Student: How can a small binder cover a surface where greasy side chains lie among acidic ones, which are costly to strip of water? The target is a predicted acetyltransferase from Bacillales: MPISLVPILESEKTILRNLYSLYLHDLSKFSSMIDLGIDGSFKYESLDKFWDIDGISPYFIKLEGSIIGFILLLERPFLTEENDLVINDFFIINKYKGKGVAAQAAAKLFEAKQGQYFVIQVIENKRAVSFWRNLYIELNININEKQELIDGEQCLIQTFKI

The starting design is a 65-residue minibinder: MSFKFEEYSFEFLKKAYEILVEILGLEANADSKEAVKRALRELAKEYGFLYKAIKIYLYEIKKAS

Predicted structure:
Amino acid sequence: MPISLVPILESEKTILRNLYSLYLHDLSKFSSMIDLGIDGSFKYESLDKFWDIDGISPYFIKLEGSIIGFILLLERPFLTEENDLVINDFFIINKYKGKGVAAQAAAKLFEAKQGQYFVIQVIENKRAVSFWRNLYIELNININEKQELIDGEQCLIQTFKI
Amino acid sequence: MSFKFEEYSFEFLKKAYEILVEILGLEANADSKEAVKRALRELAKEYGFLYKAIKIYLYEIKKAS
Repeated sequence: MPISLVPILESEKTILRNLYSLYLHDLSKFSSMIDLGIDGSFKYESLDKFWDIDGISPYFIKLEGSIIGFILLLERPFLTEENDLVINDFFIINKYKGKGVAAQAAAKLFEAKQGQYFVIQVIENKRAVSFWRNLYIELNININEKQELIDGEQCLIQTFKI
Repeated sequence: MSFKFEEYSFEFLKKAYEILVEILGLEANADSKEAVKRALRELAKEYGFLYKAIKIYLYEIKKAS
């Protein structure tokens, strides 16, 4: 099945906003900072800024031309410390979960973007933890994993070089 | 969960704050621990995608010190 990553244009921001509402709904049980908007959607208030700030790179995940999810990649010059790339958000709609699509999308990202990666989960989000650990195994990626307490939350951090 | 910032010194939080406002093209005008804590919470709310990025900077700056 052909998976592609396609940069999201500013003219397509409404599509990304709709996908974020689905994604943020799932995350809201693990973060008190994710609140339902007055219009009944979950959203990042400053999503419009993605195209104003260098190093914030949203991609559609497409399966045979159809949008099935998105990735928000943070890179330089947005990142200024030792990591080159942060996968901030990775979302695939439920219809396509468990079909190897996430691993294919990640492989496409890694072909295009080499460097030192940093990925983080709150440890209580067991679905996200399992998702990333299985992804690293499926793609045969050697990671350094640490558990860290960050501002009162237990987090798992994986770093790796592509 | 919202950021508490209880375990961090003023110096540490101000460093994280200054990095983030510089990246966002904003002015760094908070001069006390409580003002910096408030500013960081508001940045996370306004730039919600920064929730993980703020965690990363808190971790990275701590490791560098």

Tutor: It has to bury nonpolar surface while leaving charged groups with water or a polar partner. All the structures and binding effects we discuss are computed predictions, not laboratory measurements. Each variant edits the best binder so far, which we call the template.

Student: Binder Lys4, in the N-terminal loop, hydrogen-bonds through its backbone to target Asp151. What does K4R do?

Tutor: Predicted binding is unchanged, so the template stays. Arginine keeps the charge and the hydrogen bond, probably because that bond needs no particular side chain.

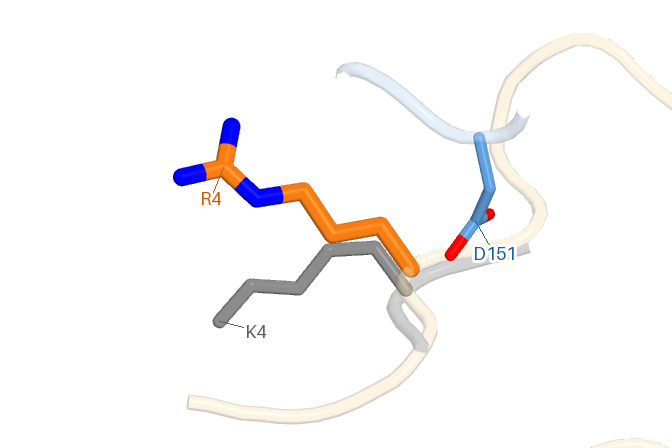
K4R beside target Asp151, with the old side chain gray, the new one orange and the target blue. Dashes in these pictures mark polar contacts in a single prediction; some don't hold up in repeat predictions, and the text doesn't count them.

Student: And K33E, on the second helix, where the lysine has no steady target contact?

Tutor: It is predicted to be tolerated, but is not kept. Glutamate finds no partner either, so the charge reversal seems too remote to matter.

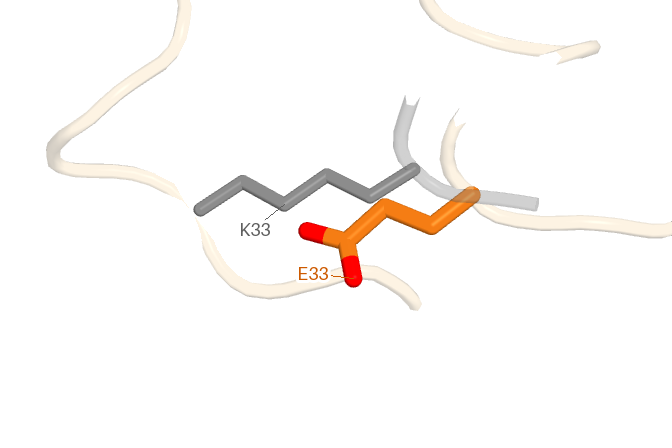
K33E, with no target residue near enough to draw.

Student: What about K45I+F49V+Y59Q? Binder Lys45 grazes target Glu45. On the third helix, Phe49 rests against target Tyr44, Phe50 and Ile56, and Tyr59 against target Phe118, Glu148, Ile150 and Ile157.

Tutor: Computed binding goes down, and the binder can no longer be placed reliably. Taking two rings out of largely hydrophobic patches is a plausible cause, though the edits cannot be separated.

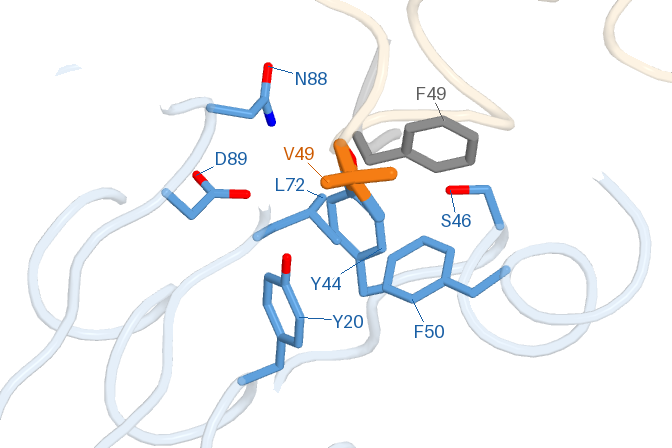
F49V among target residues including Tyr44, Phe50 and Leu72.

Student: M1H+F49M replaces that same phenylalanine, along with binder Met1, whose backbone bonds to target Ser32. How does it fare?

Tutor: The pair is predicted to be damaging, and the binder's position is again uncertain. Flexible methionine may be a poor substitute for a flat ring, although the histidine could contribute.

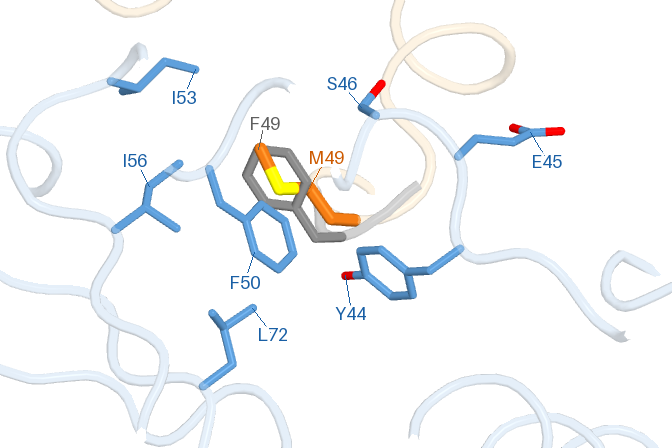
F49M with nearby target Tyr44, Phe50, Ile56 and Leu72.

Student: In I19K+G48L+A53W, binder Ile19 only brushes target Thr80 and Glu81, Gly48 brushes target Tyr44 and Ser46, and Ala53 sits against target Phe78. What happens?

Tutor: Predicted binding is improved, and all three edits enter the template. Leu48 reaches target Leu24 and Tyr44, Trp53 lies against target Phe78 and hydrogen-bonds to its backbone, and Lys19 just grazes target Pro77. The larger side chains at 48 and 53 probably fill empty space, but no edit can take sole credit.

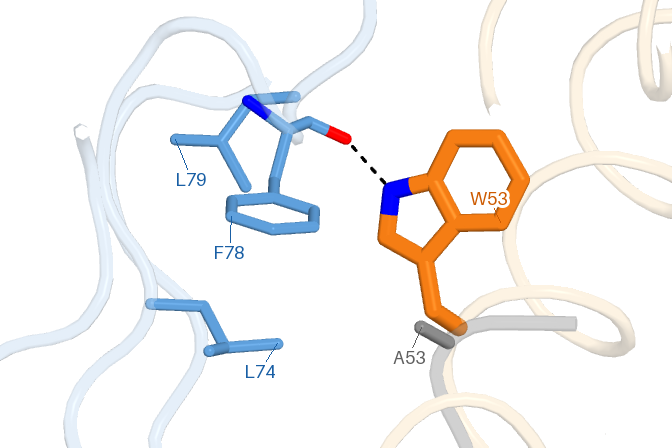
A53W beside target Leu74, Phe78 and Leu79.

Student: F3Y+L48M changes that new leucine and binder Phe3, which leans on target Asp151. Does it matter?

Tutor: Computed binding holds level, so neither is kept. Met48 touches the same residues as leucine, suggesting that either nonpolar chain serves. Tyr3 meets target Met33 and makes a backbone bond to Asp151.

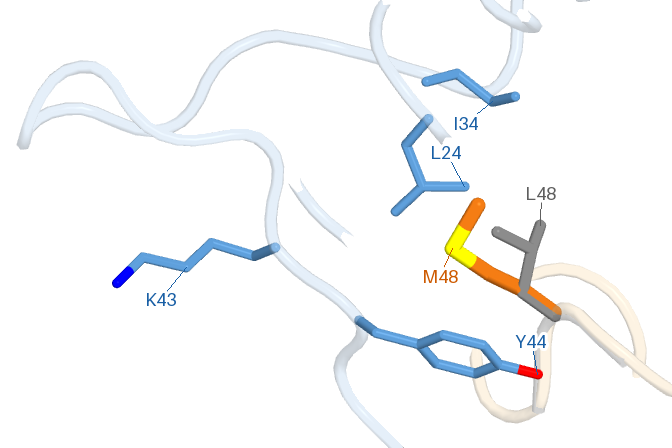
L48M near target Leu24, Ile34, Lys43 and Tyr44.

Student: What of S2D+F49V? Binder Ser2 hardly reaches target Asp151, while Phe49 now contacts target Phe50, Ile56, Leu74 and Phe78, with a backbone bond to Tyr44.

Tutor: Predicted binding is reduced. Valine keeps the backbone bond but packs only against target Leu74, so it looks too short for the pocket. The added aspartate near target Asp151 may also cost something.

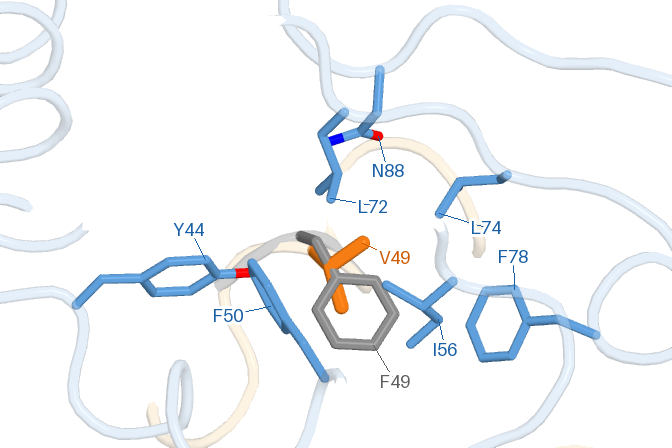
F49V amid target Tyr44, Phe50, Ile56, Leu74 and Phe78.

Student: And Y47V+Y51A? Binder Tyr47 lies against target Ser46 and Lys49, and Tyr51 hydrogen-bonds to target Glu153.

Tutor: Together they are predicted to be tolerated, and the template stands. Val47 still touches target Ser46, while Ala51 has no lasting contact. Neither ring appears essential.

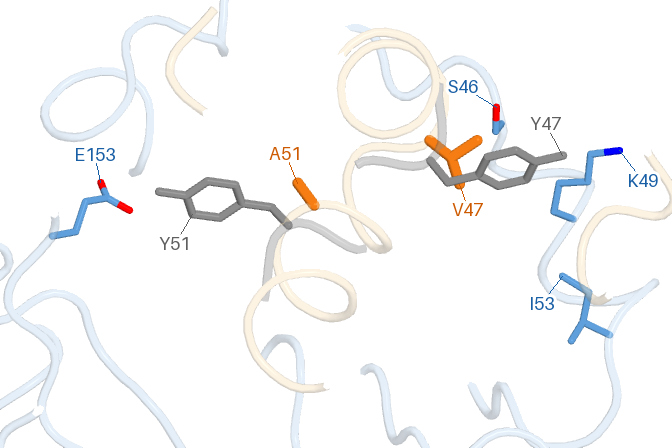
Y47V+Y51A with target Ser46, Lys49, Ile53 and Glu153.

Student: Binder Tyr8 rests on target Asp151. What comes of Y8K?

Tutor: Computed binding goes down. Lysine forms no steady contact despite the nearby acid. The ring probably helps seat this loop, and an opposite charge does not guarantee a salt bridge.

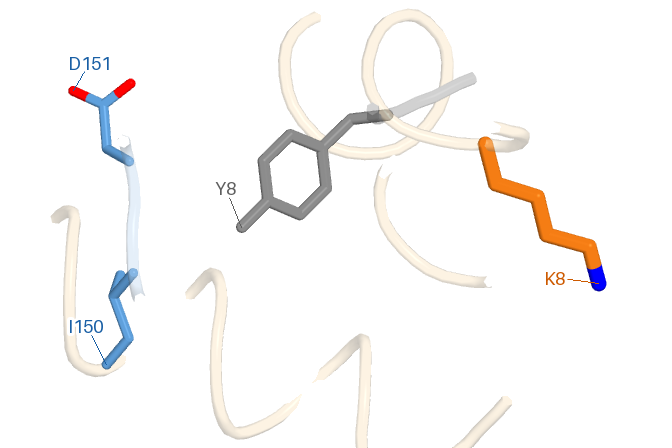
Y8K near target Ile150 and Asp151.

Student: How about I23Y+Y59I? Binder Ile23, on the first helix, touches target Pro77 and Phe78, and Tyr59 still covers the patch around target Phe118.

Tutor: This variant is predicted to be damaging. Ile59 keeps the hydrophobic neighbors but loses target Glu148. Tyr23 bonds to the backbone of target Phe78, while binder Trp53 loses its bond there. Either shorter reach at 59 or competition for that backbone could be responsible.

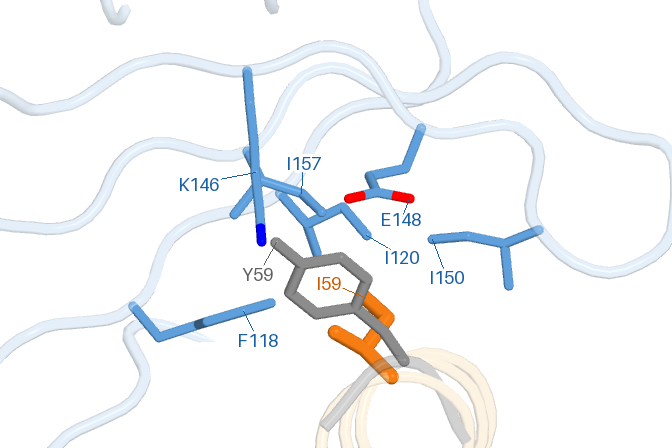
Y59I against target Phe118, Glu148, Ile150 and Ile157.

Student: Binder Phe3 contacts target Asp151, and binder Glu7 skims it. What does F3E+E7Q do?

Tutor: It is predicted to be advantageous and becomes the template. Neither new residue holds a target contact, though binder Leu48 shifts from target Leu24 to Ile34. Removing a negative charge near target Asp151 might help, but position 3 gains one, so the contacts offer no clear explanation.

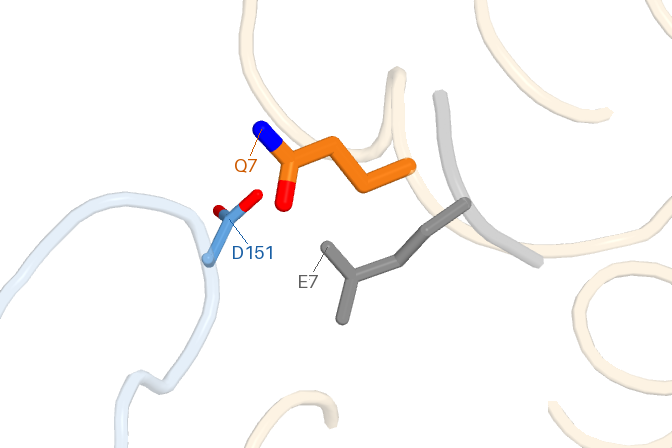
E7Q near target Asp151.

Student: And Y47S, replacing the binder ring that lies on target Ser46 and Lys49?

Tutor: Computed binding goes up, and the serine is carried forward. It hydrogen-bonds to target Ser46, while binder Phe49 gains target Leu72 and binder Ile23 gains target Ile53. The variant with valine here made no difference, so the benefit may come from being polar as well as small.

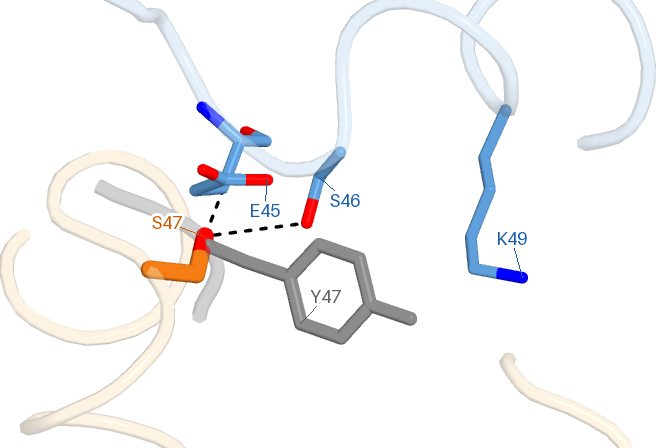
Y47S beside target Glu45, Ser46 and Lys49.

Student: Binder Leu48 now nestles among target Met33, Ile34 and Tyr44. What about L48Q?

Tutor: Predicted binding is reduced. Glutamine makes only glancing contacts, probably because its amide prefers water to this greasy patch. This single edit supports a role for nonpolar packing at 48.

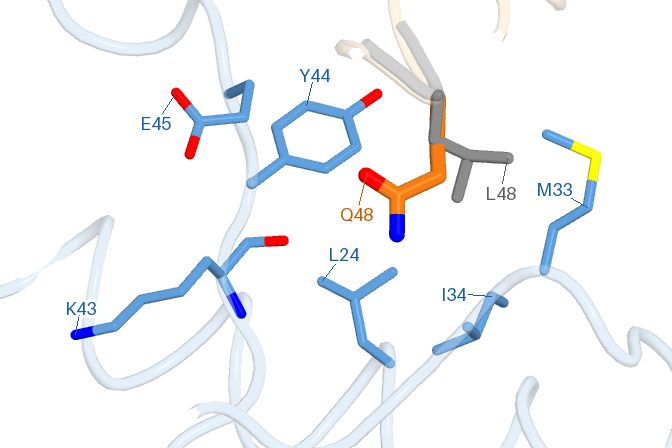
L48Q with target residues including Met33, Ile34 and Tyr44.

Student: In K4N+L50I+Y51R, binder Lys4 grazes target Met33 and Asp151, Leu50 grazes target Ser46, and Tyr51 touches target Met33 and now bonds to Asp151. What is the result?

Tutor: The combination is predicted to be damaging. Asn4 and Ile50 remain marginal, while Arg51 keeps target Met33 and forms a salt bridge with Glu153. Elsewhere, binder Lys19 and Trp53 lose hydrogen bonds to the target backbone, which may outweigh that bridge. Which edit is responsible is unclear.

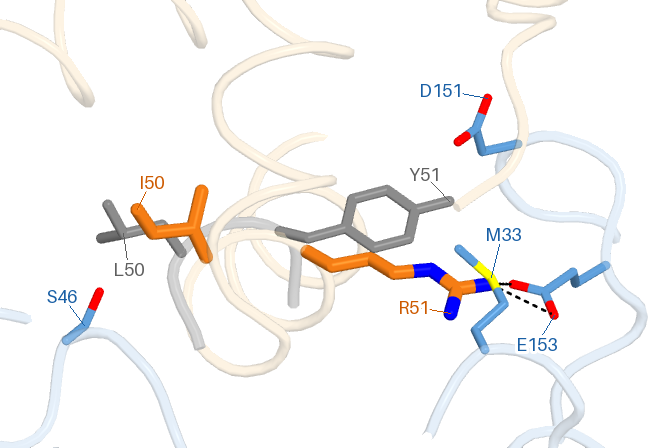
Y51R+L50I with target Met33, Ser46, Asp151 and Glu153.

Student: Binder Phe5 bonds through its backbone to target Asp151. How does F5L fare?

Tutor: Computed binding goes down. Leucine holds no steady contact, so that bond is gone. The ring may shape the loop so that its backbone faces the target.

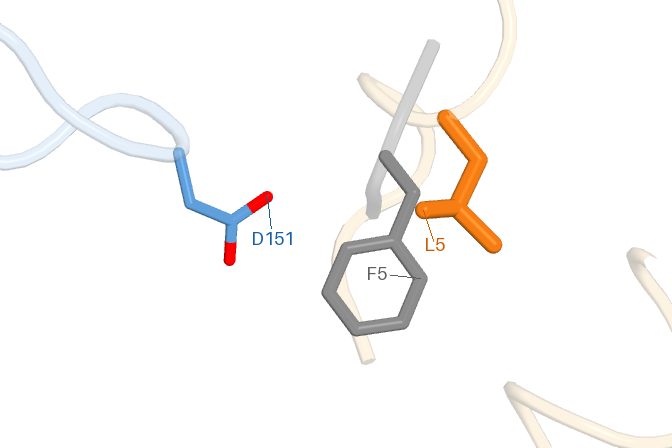
F5L beside target Asp151.

Student: What about L48H+W53P? Binder Leu48 occupies its nonpolar patch, and Trp53 both packs against and bonds to target Phe78.

Tutor: Predicted binding is greatly reduced. His48 still reaches target Leu24, Ile34 and Tyr44, and Pro53 touches target Leu74 and Phe78 without the hydrogen bond. Proline probably strains the third helix, and histidine brings polarity to a greasy site. Their shares cannot be separated.

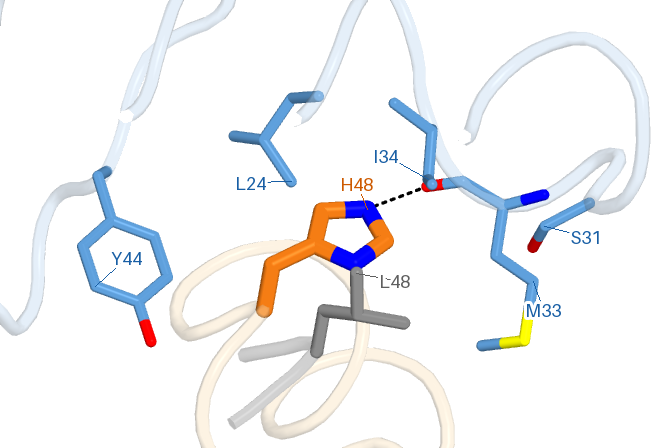
L48H among target Leu24, Met33, Ile34 and Tyr44.

Student: And F5N+F49M? Binder Phe5 has its backbone bond, and Phe49 is surrounded by target Tyr44, Ser46, Phe50, Ile56, Leu72, Leu74 and Phe78.

Tutor: Computed binding goes down sharply. Asn5 scarcely reaches target Asp151, and Met49 keeps much of the pocket but misses target Ser46 and Ile56. Both may contribute, in line with the earlier replacements of these phenylalanines.

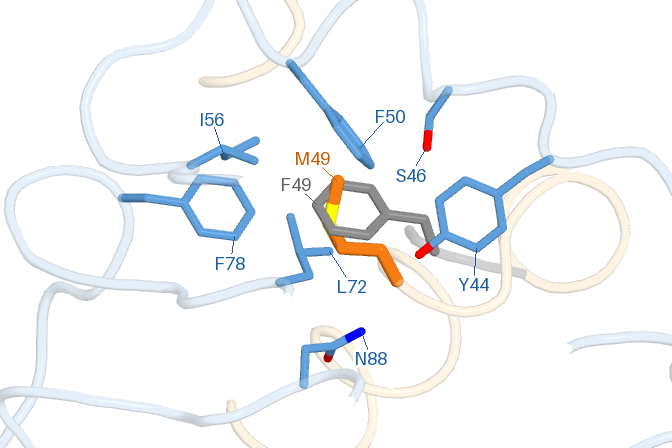
F49M surrounded by target Tyr44, Phe50, Ile56, Leu72 and Phe78.

Student: Binder Asn29 sits in a loop with no steady target contact. What does N29D do?

Tutor: It is predicted to be advantageous and joins the template. Aspartate makes no steady contact either. Binder Tyr57, Glu60 and Ile61 settle against target Glu81, while binder Lys19 and Trp53 lose their bonds to the target backbone, so those bonds appear dispensable after all. The effect seems indirect, and the contacts do not explain it.

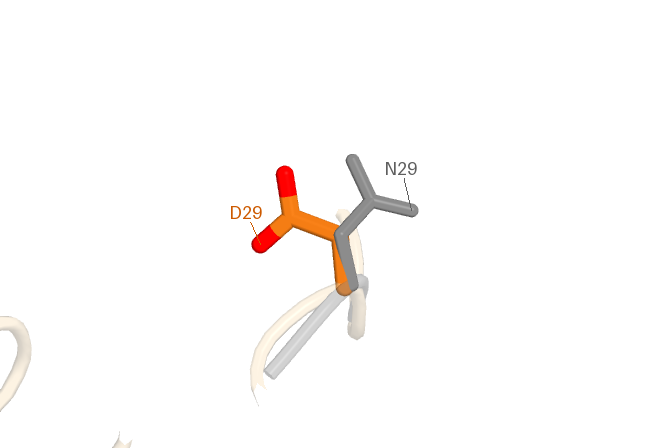
N29D, with no target residue within drawing range.

Student: Which design is best overall?

Tutor: That last template, whose predicted binding is greatly improved over the start, with a confidently modelled interface. It carries F3E+E7Q+I19K+N29D+Y47S+G48L+A53W: MSEKFEQYSFEFLKKAYEKLVEILGLEADADSKEAVKRALRELAKESLFLYKWIKIYLYEIKKAS

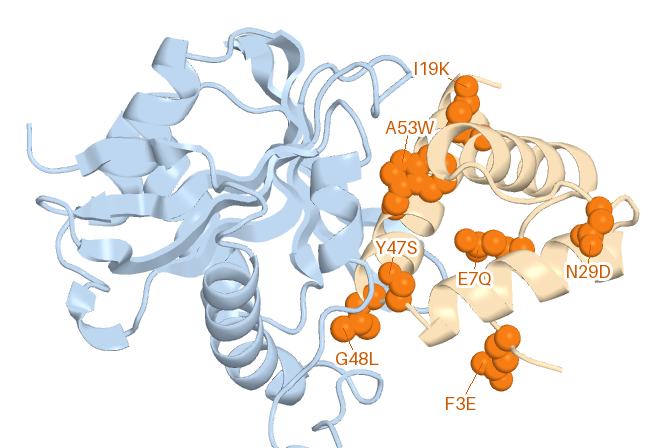
The final complex, with the target pale blue, the binder pale orange and side chains that differ from the start as orange spheres.

Student: So what does this target want from a binder?

Tutor: The predictions favor an interface carried by the binder's third helix. They favor phenylalanine at 49, in the pocket lined by target Tyr44, Phe50 and Leu74, and leucine or perhaps methionine at 48, beside target Ile34 and Tyr44. Tryptophan at 53 suits target Phe78, and tyrosine at 59 spans the patch around target Phe118 and Ile150. The evidence for 49, 53 and 59 comes only from combined edits.

On the same helix, Lys52 bonds to the backbone of target Asn88, Lys55 pairs with target Glu153, and binder Ile56 covers target Phe118 and Ile120, though no variant tests them. At the edges, the predictions favor serine at 47 to bond with target Ser46 and phenylalanine at 5, whose backbone meets target Asp151. Away from the interface, they prefer aspartate at 29.

They argue against smaller or floppier residues at 49, polar ones at 48, and probably proline within the third helix. Nor do they reward adding positive charge simply because target acids are near: the variants with lysine at 8 and arginine at 51 both have reduced predicted binding.